# Tuning a nanobody against nucleoid-associated protein GXZ79_01485

The target is nucleoid-associated protein GXZ79_01485, from the Terrabacteria group.

Target sequence: MNPGMLNKLKKMQKEMMEAQEAIEQKEYFGKASGVTIIMQGTRQVIDVKINPEMLEEVEMLQDAILLATNDALKQIEKESEETMKQFSGGLGGFGF

Starting nanobody, numbered sequentially: EVQLVESGGGLVQAGGSLRLSCVASGIRVADESLAWYRQPPGNERDWVATIRRNETNYADSVKGRFTVSRDNAKNTLYLQMNSLEPEDTATYYCWDPLYDIWGQGTLVTVSS

Predicted complex (target, then binder):
Amino acid sequence: MNPGMLNKLKKMQKEMMEAQEAIEQKEYFGKASGVTIIMQGTRQVIDVKINPEMLEEVEMLQDAILLATNDALKQIEKESEETMKQFSGGLGGFGF
Amino acid sequence: EVQLVESGGGLVQAGGSLRLSCVASGIRVADESLAWYRQPPGNERDWVATIRRNETNYADSVKGRFTVSRDNAKNTLYLQMNSLEPEDTATYYCWDPLYDIWGQGTLVTVSS
């Protein structure tokens, strides 16, 4: 393995770590029927916002919370997969 | 009835500064969680920053250069953008996630 190839691999590894950290600090907004769940890319829920009109129907509110939470999780999963795909293609480009 | 109107975009040289405004009606900026997004040409909207109660969070790409603030008396959200780079070129939107209301956007072009 030549030194130039090793440097490219180290750079790619650093870029992958930075991309993952950027995802973890992003905020994602899951939404359903007057409920918004604010989640960081670590999947920690950091805020819940409810339109007061939803307080009149508990079962609808429960469904909205469920859907909004899963919506945020799907957004995080999608971006993580797309980011890792970006680097998987780059690793394949090294010609191993 | 909820409306958000952005303004303050324009052409600016790299290294320069701009302040964007988002004037709200039908909601109180003081009570809401609000976000700034931007859409670079040919790309999807990217999260820029969120303000909630007494907390503001920023995307890594703008942290240290952009500052969100609000003027509750004018019911206005601001985005102060400093040290602008060509990659900051985008249409900038403010957004109320609770009501799913977007402004029409304001274009920022950063030239080298």

All structures and binding effects described here come from computational prediction, and none from experiment.

## Round 1: S33A

The starting nanobody has no reliable placement, so the contacts of its CDR1 Ser33 are unknown. What does removing this hydroxyl do?

Result: The substitution is expected to enhance affinity, and the variant becomes the baseline. Ala33 grazes target Ile38 and Lys49, where a small nonpolar group may fit more comfortably.

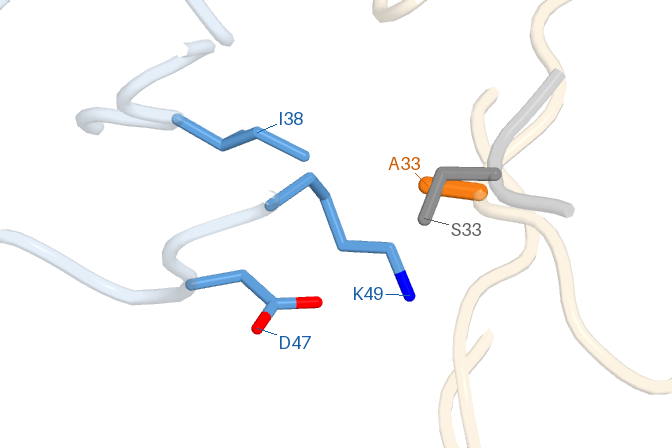
S33A, with the old side chain gray, the new one orange, and target Ile38, Asp47 and Lys49 blue. The close-ups each come from a single predicted structure, whose polar contacts are dashed; some don't hold up in repeat predictions, and the text doesn't count them.

## Round 2: N57T/D100P

Binder Asn57 hydrogen-bonds to target Glu27, and binder Asp100 forms a salt bridge with target Lys31. Can threonine and proline stand in?

Result: This is a far poorer predicted binder, with no dependable placement. Losing either polar interaction could be responsible.

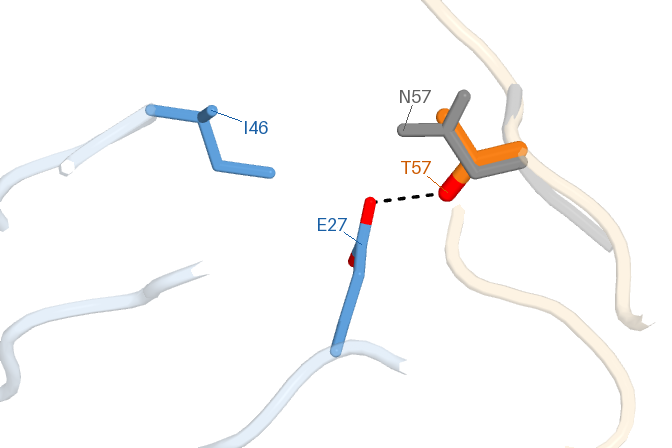
N57T beside target Glu27 and Ile46.

## Round 3: R52S

In CDR2, Arg52 lies against target Ile46 and Asp47, hydrogen-bonding to the Ile46 backbone. What happens with a much shorter serine?

Result: The modelled interface improves, and R52S is kept. Ser52 still meets Asp47, and binder Arg53 gains a backbone hydrogen bond to that residue, suggesting the loop settles closer.

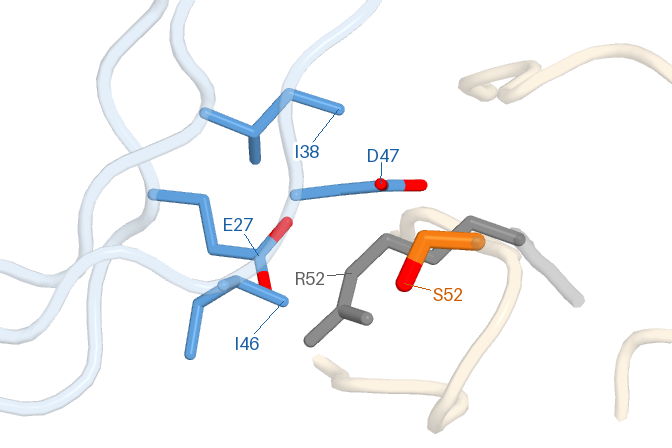
R52S among target Glu27, Ile38, Ile46 and Asp47.

## Round 4: A33E/Y58R/W95F/Y99D

Binder Ala33 rests on target Lys49 and Trp95 on target Phe29, while Tyr58 skims target Gln25 and Tyr99 target Asn51 and Pro52. How do three new charges and a smaller ring fare?

Result: The set is predicted to destabilize the complex severely, leaving no credible docking. Crowding at position 33 is one possible cause.

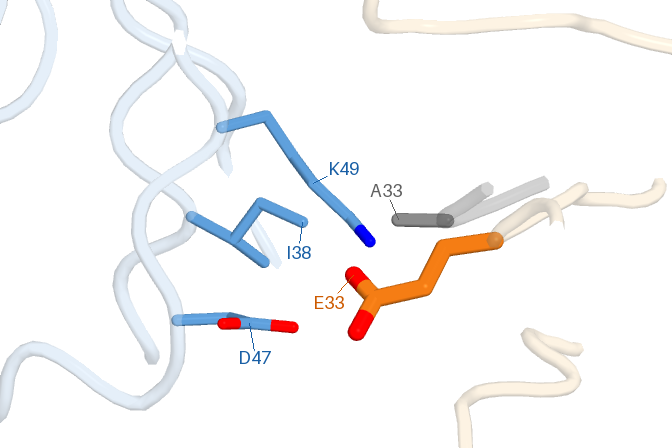
A33E near target Ile38, Asp47 and Lys49.

## Round 5: E55Q

CDR2 Glu55 contacts target Ile46 and sits near the similarly charged target Glu27. Does neutralizing it matter?

Result: Predicted binding is essentially unchanged, so the baseline stays. Gln55 keeps the Ile46 contact, and the repulsion it removes is probably minor.

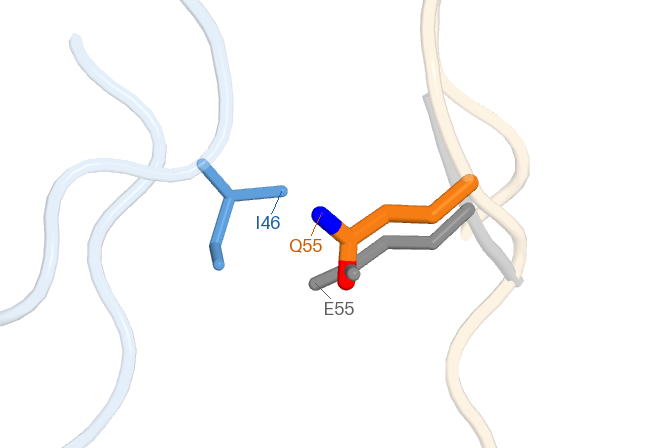
E55Q next to target Ile46.

## Round 6: Y99W

CDR3 Tyr99 only brushes target Asn51 and Pro52. What does a larger ring bring?

Result: Expected affinity stays about level, and the substitution is set aside. Trp99 leans on Asn51, apparently to little effect.

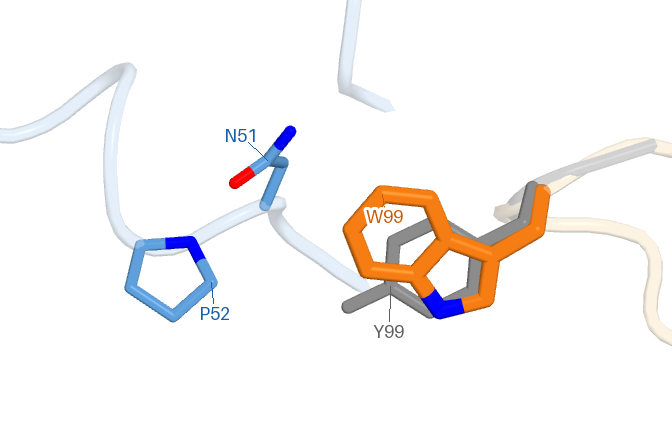
Y99W by target Asn51 and Pro52.

## Round 7: T50N/L98Q

Binder Thr50 hydrogen-bonds to target Glu27 and touches Phe29, while binder Leu98 nestles against target Val35, Lys49 and Ile50. Do amides suit these sites?

Result: The pair is predicted to diminish binding sharply, and placement becomes uncertain. Polar glutamine may suit leucine's greasy surroundings poorly, though T50N could also contribute.

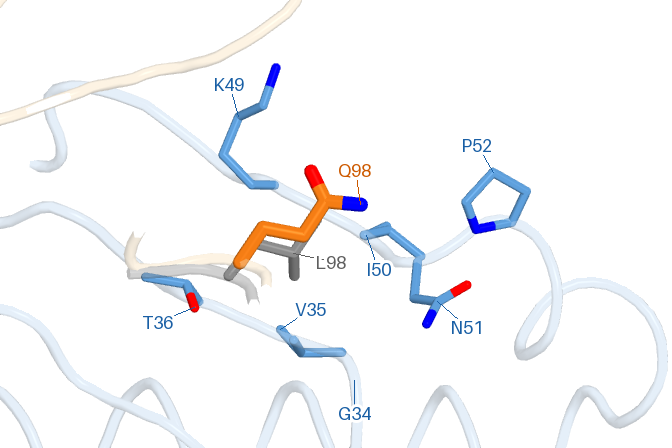
L98Q overlaid on the earlier pose, with target residues including Val35, Lys49 and Ile50.

## Round 8: A33Y

Binder Ala33 sits against target Lys49. How does an aromatic ring fare there?

Result: The modelled interface deteriorates badly, with no convincing arrangement left. Tyrosine probably needs more room than this site offers.

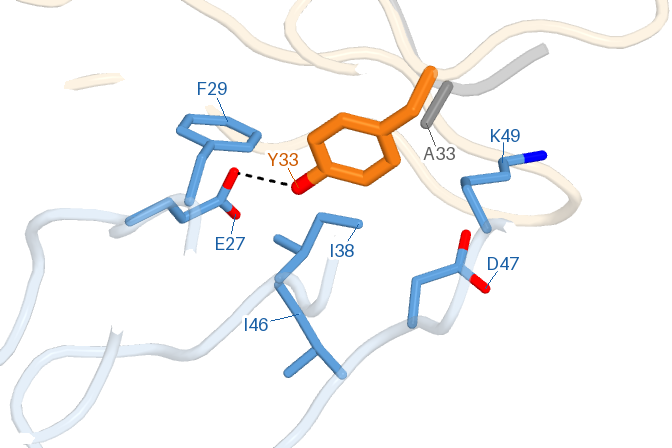
A33Y amid target residues including Ile38, Asp47 and Lys49.

## Round 9: E55Q/T56P/Y58V/Y99W

Binder Glu55 contacts target Ile46, and Thr56 has no steady partner. Binder Tyr58 grazes target Gln25, as Tyr99 does target Asn51 and Pro52. What if all four change?

Result: The combination is predicted to boost binding and becomes the baseline. The Val58 backbone and binder Asn57 gain hydrogen bonds to Gln25, Trp99 meets Asn51, and binder Asp60 reaches target Ala22, although binder Arg53 loses its backbone bond. Since E55Q and Y99W are neutral alone, proline and valine may be reshaping CDR2, but neither is tested separately.

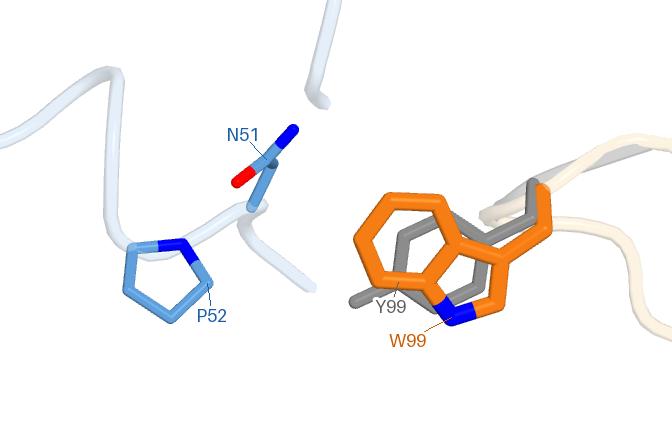
Y99W alongside target Asn51 and Pro52.

## Round 10: D31T/V58Y

Binder Asp31 and Val58 make backbone hydrogen bonds to target Lys49 and Gln25, respectively. Do their side chains matter?

Result: This variant is a poorer predicted binder. Thr31 keeps its bond, but Tyr58 hardly reaches Gln25, and binder Asn57 also loses a bond there. That points toward position 58 without proving it.

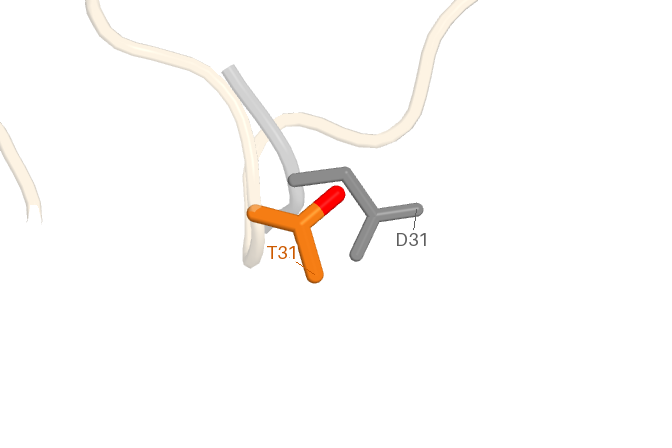
D31T, with no target residue near enough to draw.

## Round 11: N54G/P97A

CDR2 Asn54 has no steady contact. CDR3 Pro97 touches target Phe29 and Thr36, with backbone hydrogen bonds to target Lys31 and Thr36. What do smaller, more flexible residues do?

Result: Together they are predicted to stabilize the complex, and both are carried forward. Gly54 brushes target Ile46, Ala97 retains the backbone bonds and Phe29 contact, and binder Arg53 regains its backbone bond to target Asp47. Some packing is lost, including binder Leu98 on target Val35, but freer loops may compensate.

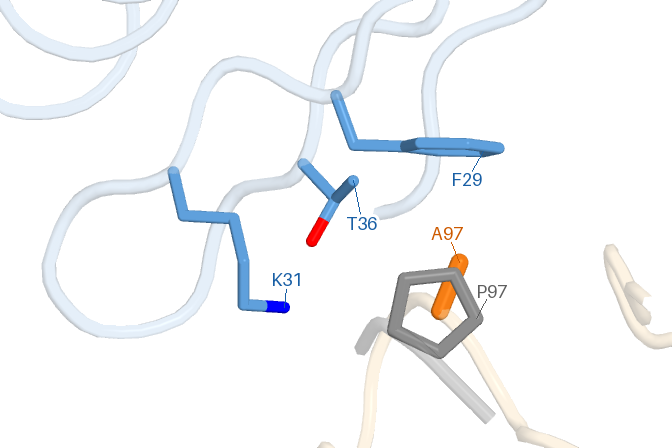
P97A with target Phe29, Lys31 and Thr36.

## Round 12: R53I

CDR2 Arg53 makes a salt bridge and a backbone hydrogen bond with target Asp47, yet lies near the positive target Lys49. How does uncharged isoleucine compare?

Result: It is expected to reduce affinity greatly. The backbone bond survives, but the salt bridge goes and binder Trp47 leaves target Phe29. The attraction seemingly outweighs the repulsion.

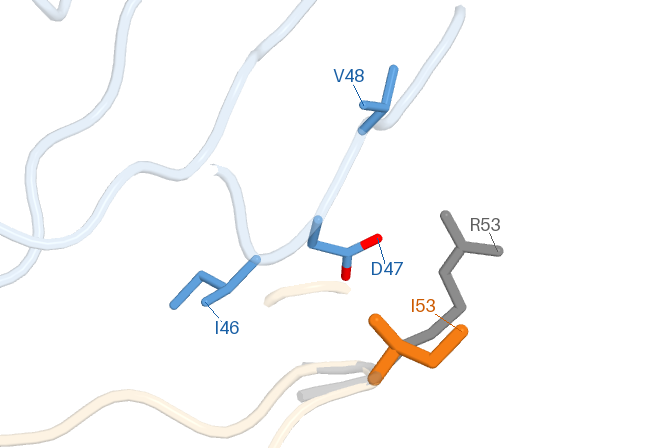
R53I facing target Ile46, Asp47 and Val48.

## Round 13: R53N

Can polar asparagine take over from binder Arg53 against target Asp47?

Result: The modelled interface deteriorates. Asn53 only skims target Ile46, Asp47 and Lys49, and binder Val58 loses its bond to target Gln25. Polarity alone seems not to replace charge and reach.

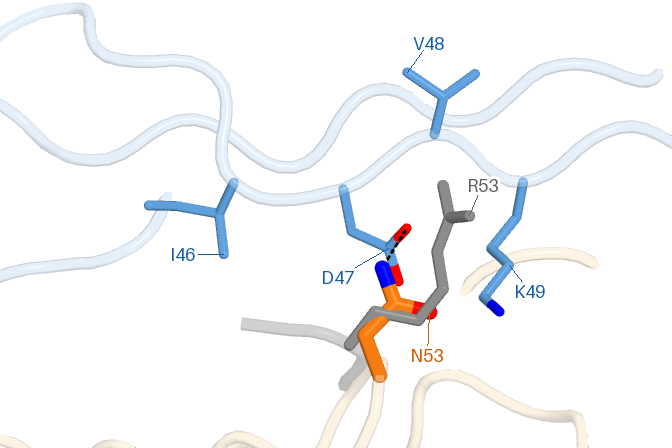
R53N along target Ile46 through Lys49.

## Round 14: A33Y/A59G/A97S/D100L

Binder Ala33, Ala97 and Asp100 contact target Lys49, Phe29 and Lys31, respectively, and binder Ala59 grazes target Gln25. What follows from replacing them together?

Result: A much poorer predicted binder emerges, without a trustworthy placement. A33Y does similar damage alone in round 8, so it may suffice here.

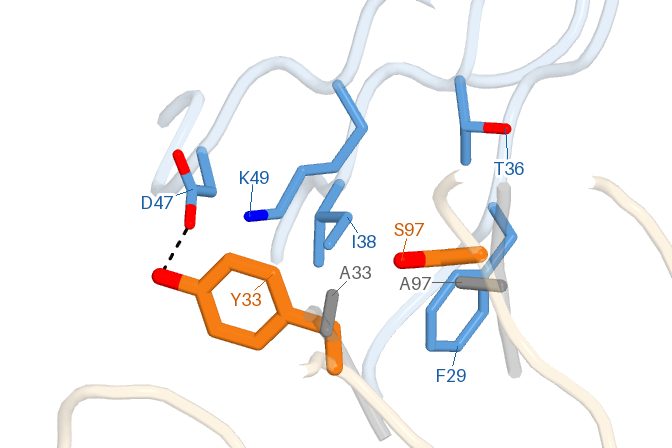
A33Y and A97S with target Phe29, Thr36, Ile38, Asp47 and Lys49.

## Round 15: R53Y/L98F

Binder Arg53 pairs with target Asp47, and Leu98 rests on target Lys49 and Ile50. What do two aromatic rings do?

Result: They are predicted to destabilize the complex greatly, and no clear binding mode remains. The missing salt bridge is a plausible cause, while phenylalanine's share is unknown.

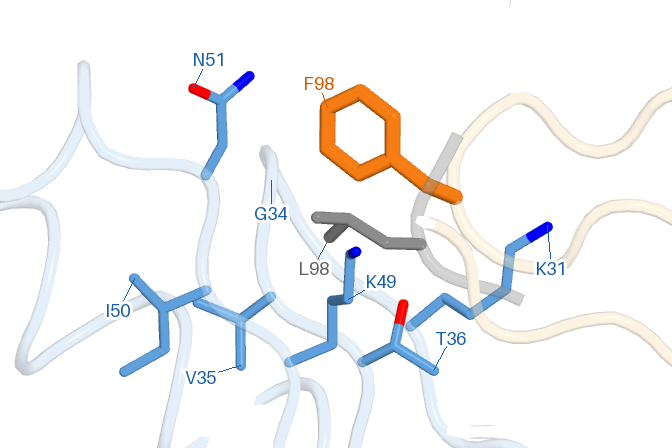
L98F among target residues including Val35, Lys49 and Ile50.

## Round 16: N57V

CDR2 Asn57 hydrogen-bonds to target Gln25 and Glu27. Does similarly sized valine serve?

Result: The substitution is predicted to diminish binding. Val57 still touches Glu27, but its side chain cannot hydrogen-bond, and binder Val58 loses its bond to Gln25. This patch appears to need a polar partner.

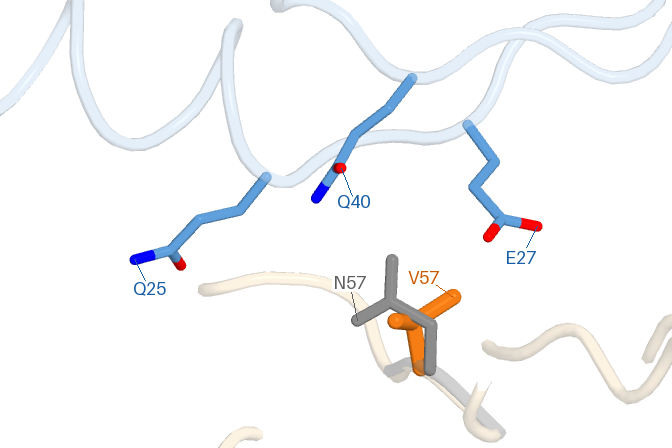
N57V near target Gln25, Glu27 and Gln40.

## Round 17: D31T/G54L/N57L/V58A

Binder Asp31 bonds to target Lys49, Gly54 brushes target Ile46, and Asn57 and Val58 both bond to target Gln25. How does a less polar set behave?

Result: It is expected to reduce affinity steeply, and the nanobody cannot be placed reliably. Losing Asn57's amide may contribute, as in round 16, and so may bulk at position 54.

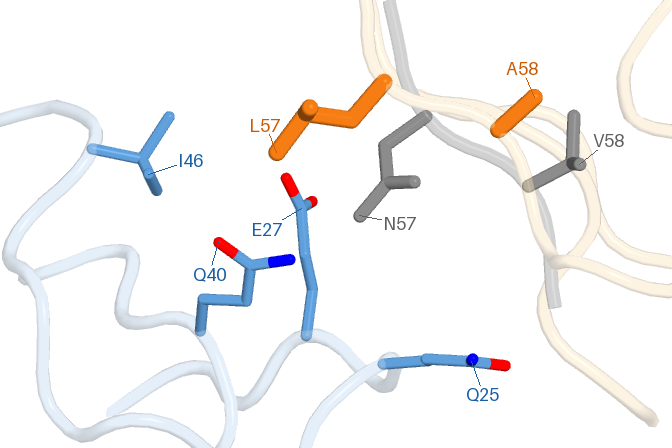
N57L and V58A with target Gln25, Glu27, Gln40 and Ile46.

## Round 18: R53Y

What does tyrosine do alone in place of binder Arg53, the salt-bridge partner of target Asp47?

Result: This is a far poorer predicted binder. Tyr53 keeps the backbone bond but lacks the charge, while binder Trp47 and Asp60 part from target Phe29 and Ala22. Every replacement tried here removes the salt bridge, making that the likely shared cause.

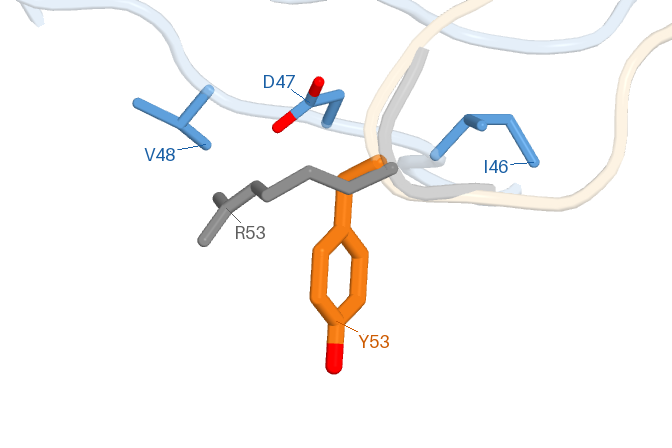
R53Y beside target Ile46, Asp47 and Val48.

## The resulting design: S33A/R52S/N54G/E55Q/T56P/Y58V/P97A/Y99W

The baseline from round 11 is the best overall, a far better predicted binder than the start, with a confidently modelled interface.

Final sequence: EVQLVESGGGLVQAGGSLRLSCVASGIRVADEALAWYRQPPGNERDWVATISRGQPNVADSVKGRFTVSRDNAKNTLYLQMNSLEPEDTATYYCWDALWDIWGQGTLVTVSS

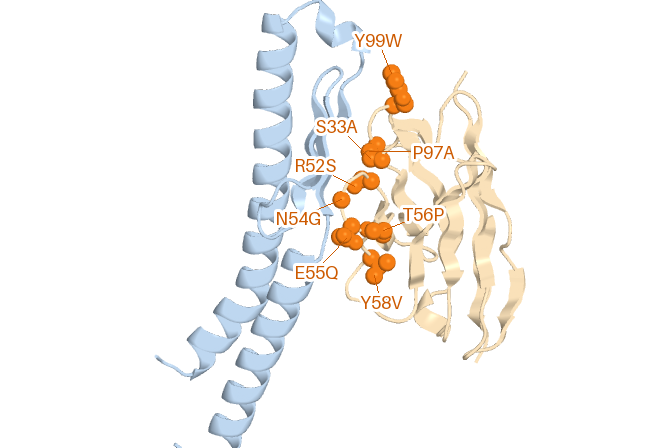
The final complex, with the target pale blue, the binder pale orange and side chains that differ from the start as orange spheres.

## What this target wants

The predictions favor a binder that engages the target's strands through backbone hydrogen bonds, from positions 31, 53 and 97, and its helical Gln25 through position 58. They prefer arginine at 53 for target Asp47 and asparagine at 57 for target Gln25 and Glu27.

In the favored model, binder Trp47, Thr50, Trp95 and Ala97 cover target Phe29, and binder Leu98 supplies nonpolar contact with target Lys49 and Ile50. Small residues do best at binder positions 33 and 52, namely alanine and serine. Gly54, Pro56, Val58 and Ala97 are supported only in combination, while positions 55 and 99 tolerate the conservative changes tried.

The predictions argue against bulk at 33, an uncharged residue at 53 and a nonpolar side chain at 57.